# Exploring a nanobody interface with a winged helix protein

Our target was a winged helix DNA-binding protein from Actinomycetes, or possibly one domain of it.

Target sequence: MAATLGELAGLLIGRASRLERAIGAALSGTPLGAPHWLVLTALHGRADGATMSDVAQLVSLPAATLTRSVDRLVDHALVHRTLDGADRRRVLVGLTDRGRTTYDEHRAAVETALAAELDALAGWEREALRGLLTRTP

The site combined target loop residues, including G29, T30, P31 and L32, with helical residues such as R72, D75, H76, R98 and E105. We approached it with a 117-residue nanobody, numbered sequentially rather than by an antibody scheme.

Starting binder: QVQLVESGGGLVQSGDSLRLSCTASGRSIKNYWVGWYRQAPGKRRELVADIWSSGKIGYADSVKGRFTISRDNTKDTVYLQMNSLKPEDTAVYYCNADSARSDDEYWGKGTQVTVSS

Folding the sequences together gives this model.
């Protein structure tokens, strides 16, 4: 029997749930979960900060989830908001020094946990999967 | 459910010390991230000090060297020892407990600290 769209959806949902749990477990002892980690990852590579629109393009989270995640990171002093000097109507988000340190301290544990979840896939298979997933909005 | 009660606030002179306590009832907070926040009139609430369930501790630059946070899990209590108090430390101090495992977040009602010159 050919795979149905429902079967494919179930596989993707199940795998995403496993990855989220792996990230959460690797972050044990912190106030952070998978959505927070994805935001920190997106911001880690951006020294000048980013707009919420920029972060939304880097992180595939529902808009409400993204907003709540950034707010909680600000509350925990891991992320800060600033006004763009060139356009005071723009709000930039960026890592604090504490946020950068937190990311660096946990990065290896998270990457190890994710690698374990994807261990059955060779590197070329992971790249092929990335290609397939980026063609579906 | 968890209820957080702050105590230890009051009116003191510049240079004095106070110790704030945040005690949980209902459920243990030993596995929670606990933070002390303060809010002065007309200002945004700011994180002052926190202690993670792992034991990691952080301080705002404005209080480093003067304030010390500690946790006693046998009493479900987090302390903020505030030394060398300044008028700028005048604020309502709030305790917040947060768990990464759930969306559980709890706030106390706050305790007033007033430091006169």

Every structure and binding outcome here was predicted, with no measured affinities behind them. A script chose the changes, applying them to the best design so far, which we'll call the baseline.

## D50V and D104R

We began with binder D50, in CDR2, which formed a salt bridge with target R98, and D104, in CDR3, which grazed target R72. As for D50V with D104R, the binder ended up binding far worse in the prediction. No reliable pose emerged. Losing the bridge and placing arginine near arginine could each have hurt.

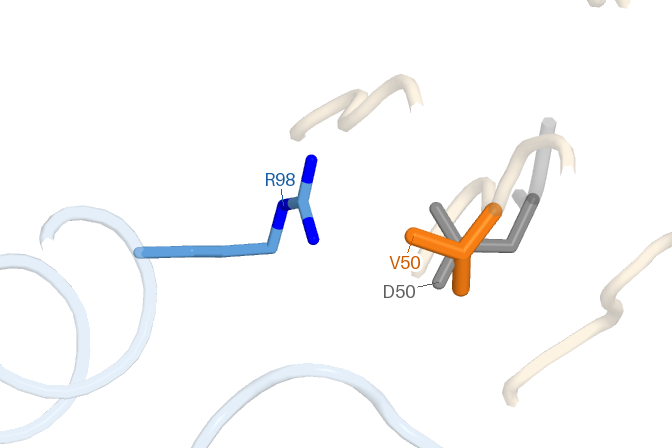
D50V is shown beside target R98, with the old side chain gray, the new one orange and target residues blue. Dashes in these pictures mark polar contacts in a single prediction; the text follows the consensus of the predictions, so the two can differ.

## S54P and D98E

Binder S54, in CDR2, rested on target G29, while D98, in CDR3, paired with target R72 and hydrogen-bonded to target H76. By the model's reckoning, the S54P/D98E variant was about as good a binder as the baseline. Glutamate kept both polar interactions, but proline made no steady contact. The pose shifted, and binder framework residue Y37 lost its hydrogen bond to the backbone of target D75. We kept the starting design.

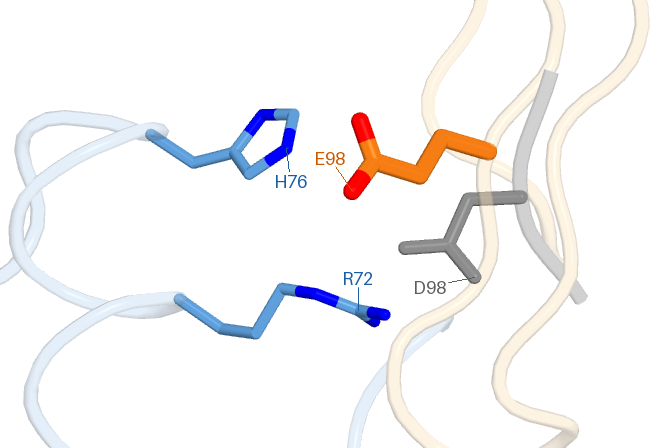
D98E is shown with target R72 and H76.

## A100V and D103E

Within CDR3, binder A100 lay against target P31, and D103 brushed target R72. With A100V and D103E, the predicted interaction was essentially undisturbed. Valine reached target H36 as well as P31, while glutamate found no lasting partner. There seemed to be room for a slightly larger hydrophobic group, but neither change was retained.

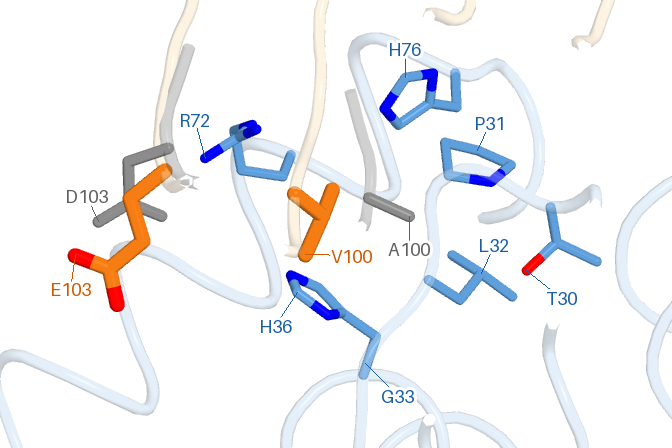
A100V and D103E are shown with target residues including P31, H36 and R72.

## W52N and D104E

Binder W52, in CDR2, spread across target T30, P31, R98 and T102, whereas D104 only skimmed target R72. As for W52N with D104E, the binder was predicted to bind worse. It had no dependable pose. Asparagine could hardly replace tryptophan's broad surface, although D104E may also have contributed.

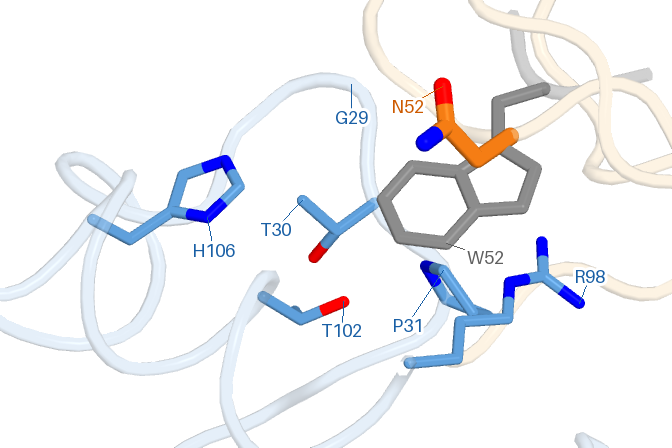
W52N is laid onto the earlier design's pose, near target T30, P31, R98 and T102.

## K56R

Binder K56, in CDR2, made a salt bridge with target E105. By the model's reckoning, K56R bound about as well as the baseline. Arginine lightly touched target R98, T101, T102 and E105 without forming the bridge, so retaining positive charge may have been enough. Lysine stayed.

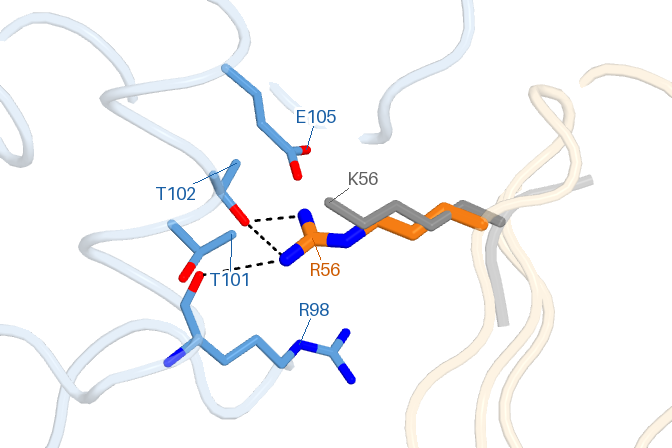
K56R is shown with target R98, T101, T102 and E105.

## R101Q

Binder R101, in CDR3, had no consistent contact with the target. Due to R101Q, the predicted interaction was reinforced. Glutamine had no steady partner either, so its contacts offered no explanation. Removing positive charge might have suited this arginine-rich site. R101Q was carried forward, and in this new baseline some neighboring contacts differed.

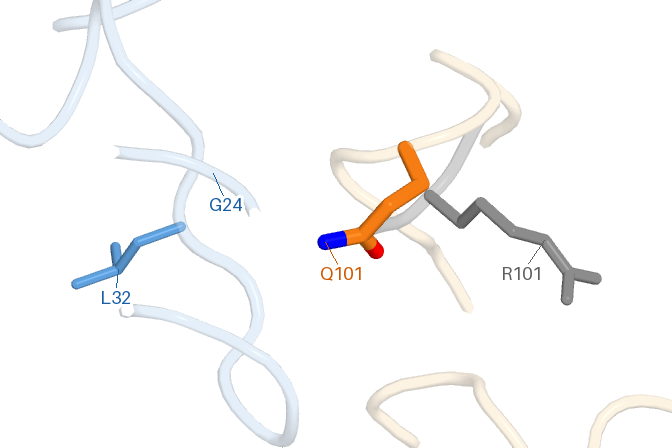
R101Q is shown with target G24 and L32.

## S53E and D103S

Binder S53, in CDR2, hydrogen-bonded to the backbone of target G29, and D103 now formed salt bridges with target R68 and R72. As for S53E with D103S, modelled binding ended up worse. Glutamate merely leaned on G29, and serine only grazed R72. Either loss of polar pairing could have been responsible.

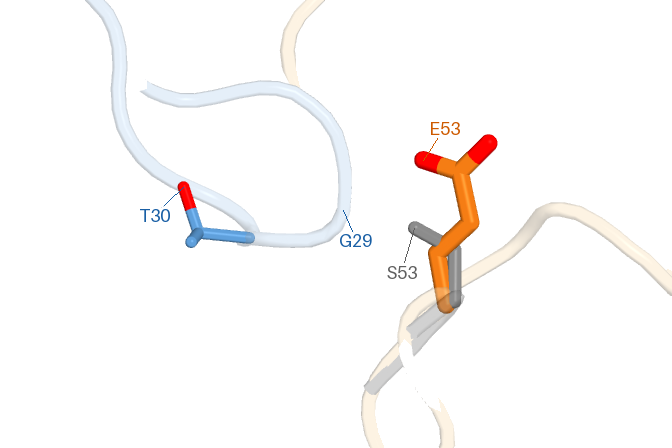
S53E is shown with target G29 and T30.

## D50F

Here binder D50, the salt-bridge partner of target R98, changed alone. By the model's reckoning, D50F was a weaker binder than the baseline. Phenylalanine lay against R98, binder W52 gained contact with target G29 and H106, and the backbone of binder Y59 hydrogen-bonded to R98. Apparently, all that added contact could not replace the charge pair.

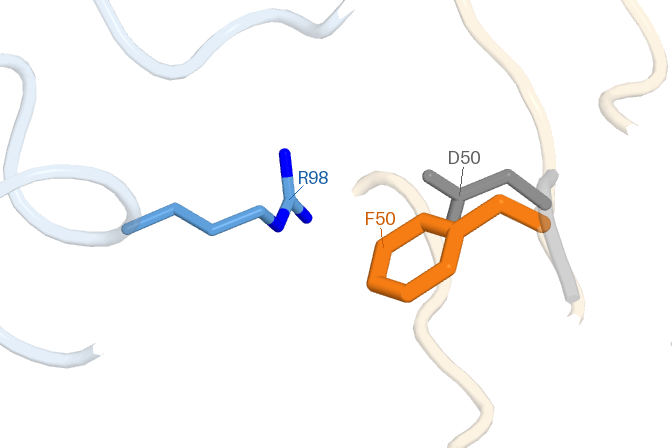
D50F is shown with target R98.

## D50W and D103H

Both binder aspartates had arginine partners on the target: R98 for D50, and R68 and R72 for D103. Due to D50W and D103H, the predicted interaction was severely undermined. The model could not place the binder with confidence. Removing negative charge from both patches was a plausible cause, perhaps compounded by tryptophan's bulk.

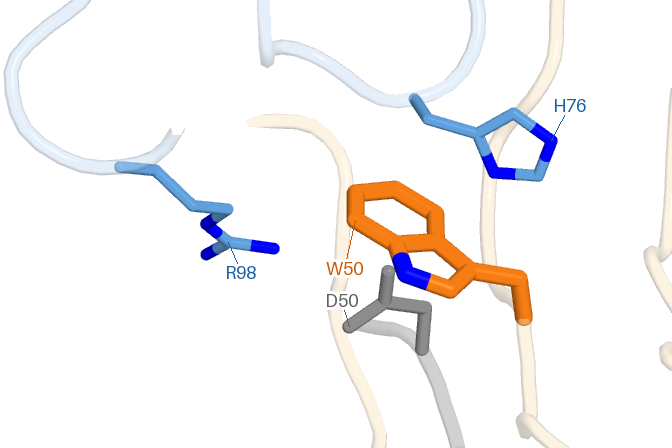
D50W is shown with target H76 and R98.

## D98N and D104S

In this baseline, binder D98 hydrogen-bonded to target H76, and D104 sat in light contact with target R72. As for D98N with D104S, the binder was expected to bind worse. Asparagine preserved the hydrogen bond, while serine drifted out of steady contact. Both changes removed negative charge, which may have mattered even without a salt bridge.

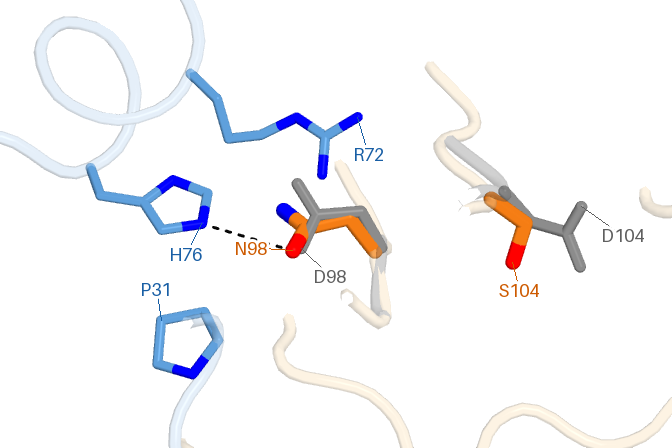
D98N and D104S are shown with target P31, R72 and H76.

## K56D and A100L

Binder K56 paired with target E105, and A100 now nestled against target P31 and L32. By the model's reckoning, K56D/A100L was a far weaker binder than the baseline. Aspartate put like charges side by side at E105. Leucine made a backbone hydrogen bond with P31 and touched target L32, H36 and R72. Binder W52 and Q101 gained contacts too, but S54 lost its hold on target G29. Repulsion and a disturbed loop fit probably outweighed the gains.

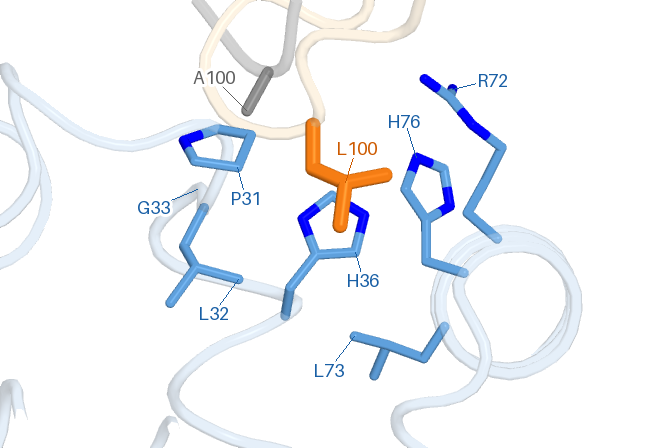
A100L is shown with target residues including P31, L32, H36 and R72.

## S99F and A100E

In CDR3, binder S99 just reached target R72, while A100 sat on target P31 and L32. With S99F and A100E, the modelled interaction was undermined. Neither new side chain held a steady contact. Glutamate was probably a poor match for that nonpolar patch, though we could not separate its effect from phenylalanine's.

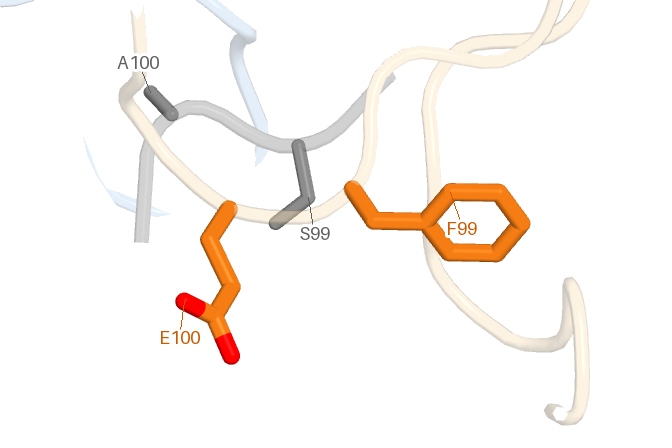
A100E and S99F are shown with the old binder laid onto the new pose and no target residue close enough to draw.

## S53N

We returned to binder S53 and its hydrogen bond to the backbone of target G29. As for S53N, predicted binding ended up worse. Asparagine rested on G29 and bonded to the backbone of target T30 instead. As with glutamate, the larger side chain may have fitted this loop less well.

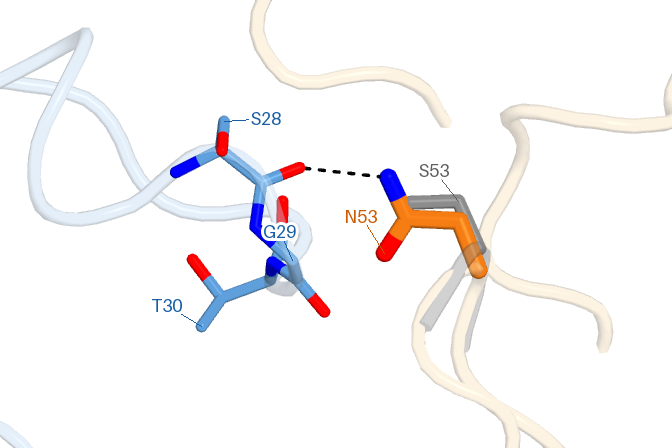
S53N is shown with target S28, G29 and T30.

## D104N

Binder D104 had only a glancing contact with target R72. By the model's reckoning, D104N was a weaker binder than the baseline. Asparagine made no steady contact. Its shape resembles aspartate's, which pointed to a role for charge. Still, the earlier design containing D104E had also fallen short, so we could not say that any acid would do.

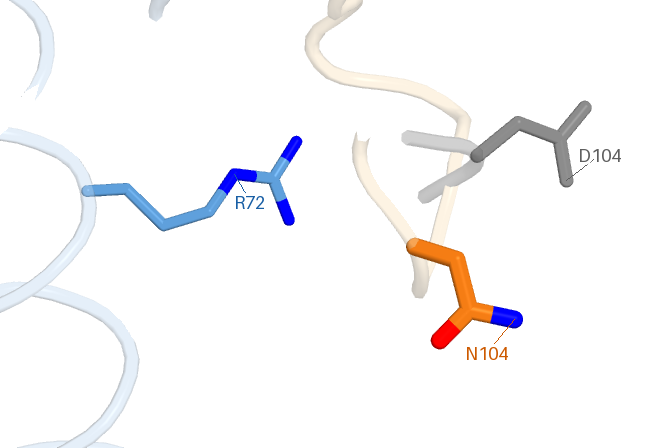
D104N is shown with target R72.

## K56N and D103Y

Binder K56 was bridged to target E105, and D103 to target R68 and R72. Due to K56N and D103Y, the computed interaction was weakened. Asparagine hydrogen-bonded to target R98, and tyrosine only brushed R72. These neutral contacts seemed a poor exchange for the salt bridges.

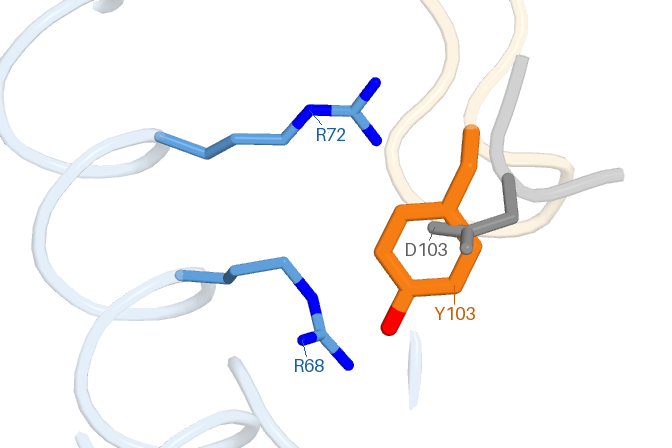
D103Y is shown with target R68 and R72.

## S53T

This change added a methyl group to binder S53, the residue bonded to the backbone of target G29. As for S53T, the binder was predicted to bind worse. Threonine kept the hydrogen bond and also pressed against G29, so no lost contact explained the result. Together, the variants here suggested little room for anything beyond serine.

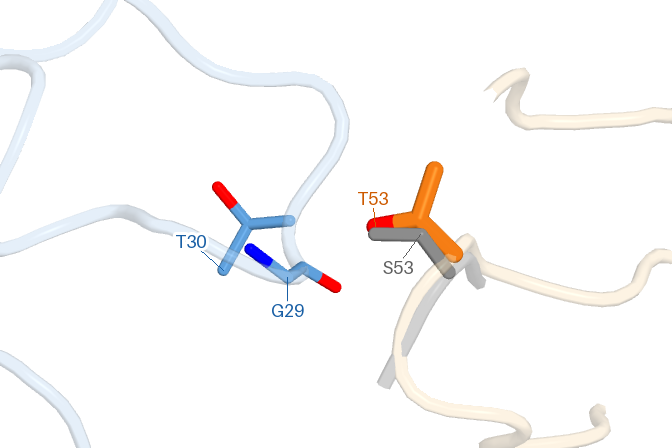
S53T is shown with target G29 and T30.

## E105M

The binder's own E105, in CDR3, lay close to the like charge of target D75. By the model's reckoning, E105M was a weaker binder than the baseline. Methionine settled against D75, and the apparent repulsion was gone, leaving the loss unexplained by these contacts. Perhaps the acid's attraction to nearby target R72 had mattered more.

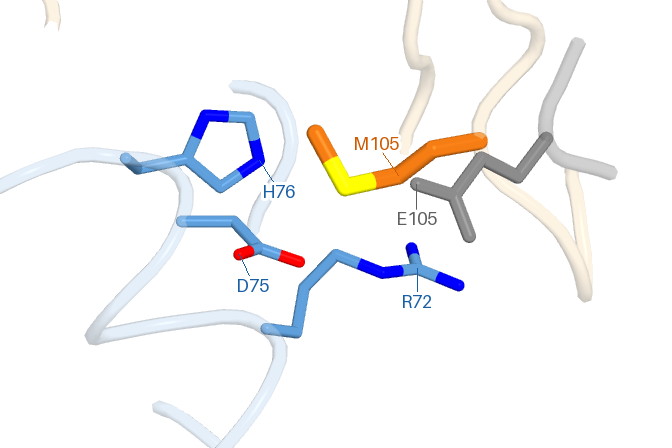
Binder E105M is shown with target R72, D75 and H76.

## W33A and S54N

Binder W33, in CDR1, lay against target P31 and H76, while S54 packed against target G29 and hydrogen-bonded to its backbone. Due to W33A and S54N, the predicted interaction was greatly reinforced. Alanine touched only P31, asparagine kept the packing and backbone-to-backbone bond with G29, and binder W52 newly reached target L78. Removing a bulky ring may have let W52 settle better, but neither change was tested alone. Both were carried forward.

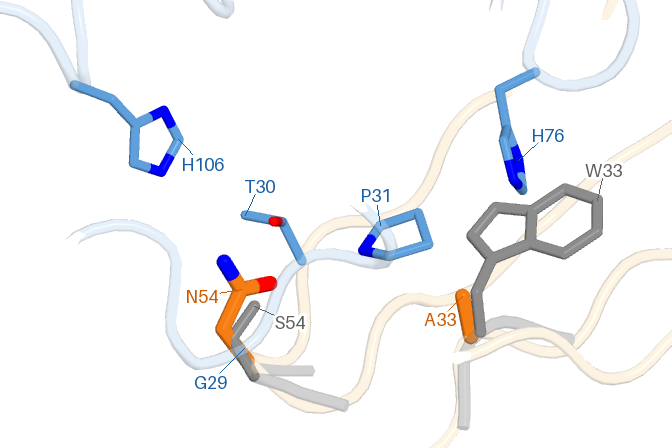
S54N and W33A are shown with target residues including G29, P31 and H76.

## The resulting design

The best design overall combined W33A, S54N and R101Q. It had a confidently modelled interface and was predicted to bind far better than the start.

Final binder: QVQLVESGGGLVQSGDSLRLSCTASGRSIKNYAVGWYRQAPGKRRELVADIWSNGKIGYADSVKGRFTISRDNTKDTVYLQMNSLKPEDTAVYYCNADSAQSDDEYWGKGTQVTVSS

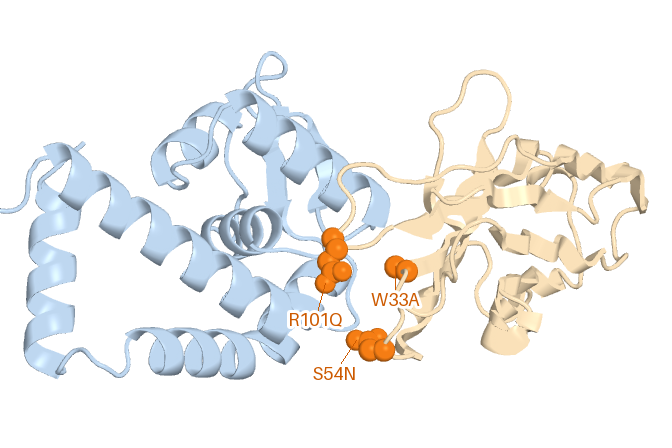
The whole final complex is shown with the target pale blue, the binder pale orange and the side chains that differ from the start as orange spheres.

## What this target wants from a binder

The predictions favored a CDR2 that matched both charge and shape. That meant aspartate at binder position 50 for target R98, and a positive side chain at 56 near target E105. It also meant a broad aromatic at 52, covering target T30, P31, L78, R98 and T102, and a small serine at 53 against the backbone of target G29.

In CDR3, they favored acids facing the region around target R72. In the final model, binder D98 and E105 both formed salt bridges with R72, and D103 bonded to it through its backbone. Binder D104 was worth keeping despite its slight contact. A small nonpolar residue suited position 100, and glutamine beat arginine at 101. Beyond these loops, binder Y37 held the backbone of target D75, and alanine at 33 was favored in combination with asparagine at 54.

The predictions argued against neutralizing those acids, placing an acid opposite target E105, or enlarging binder S53. Extra contacts alone were a poor guide, especially when they came at the cost of a charge pair.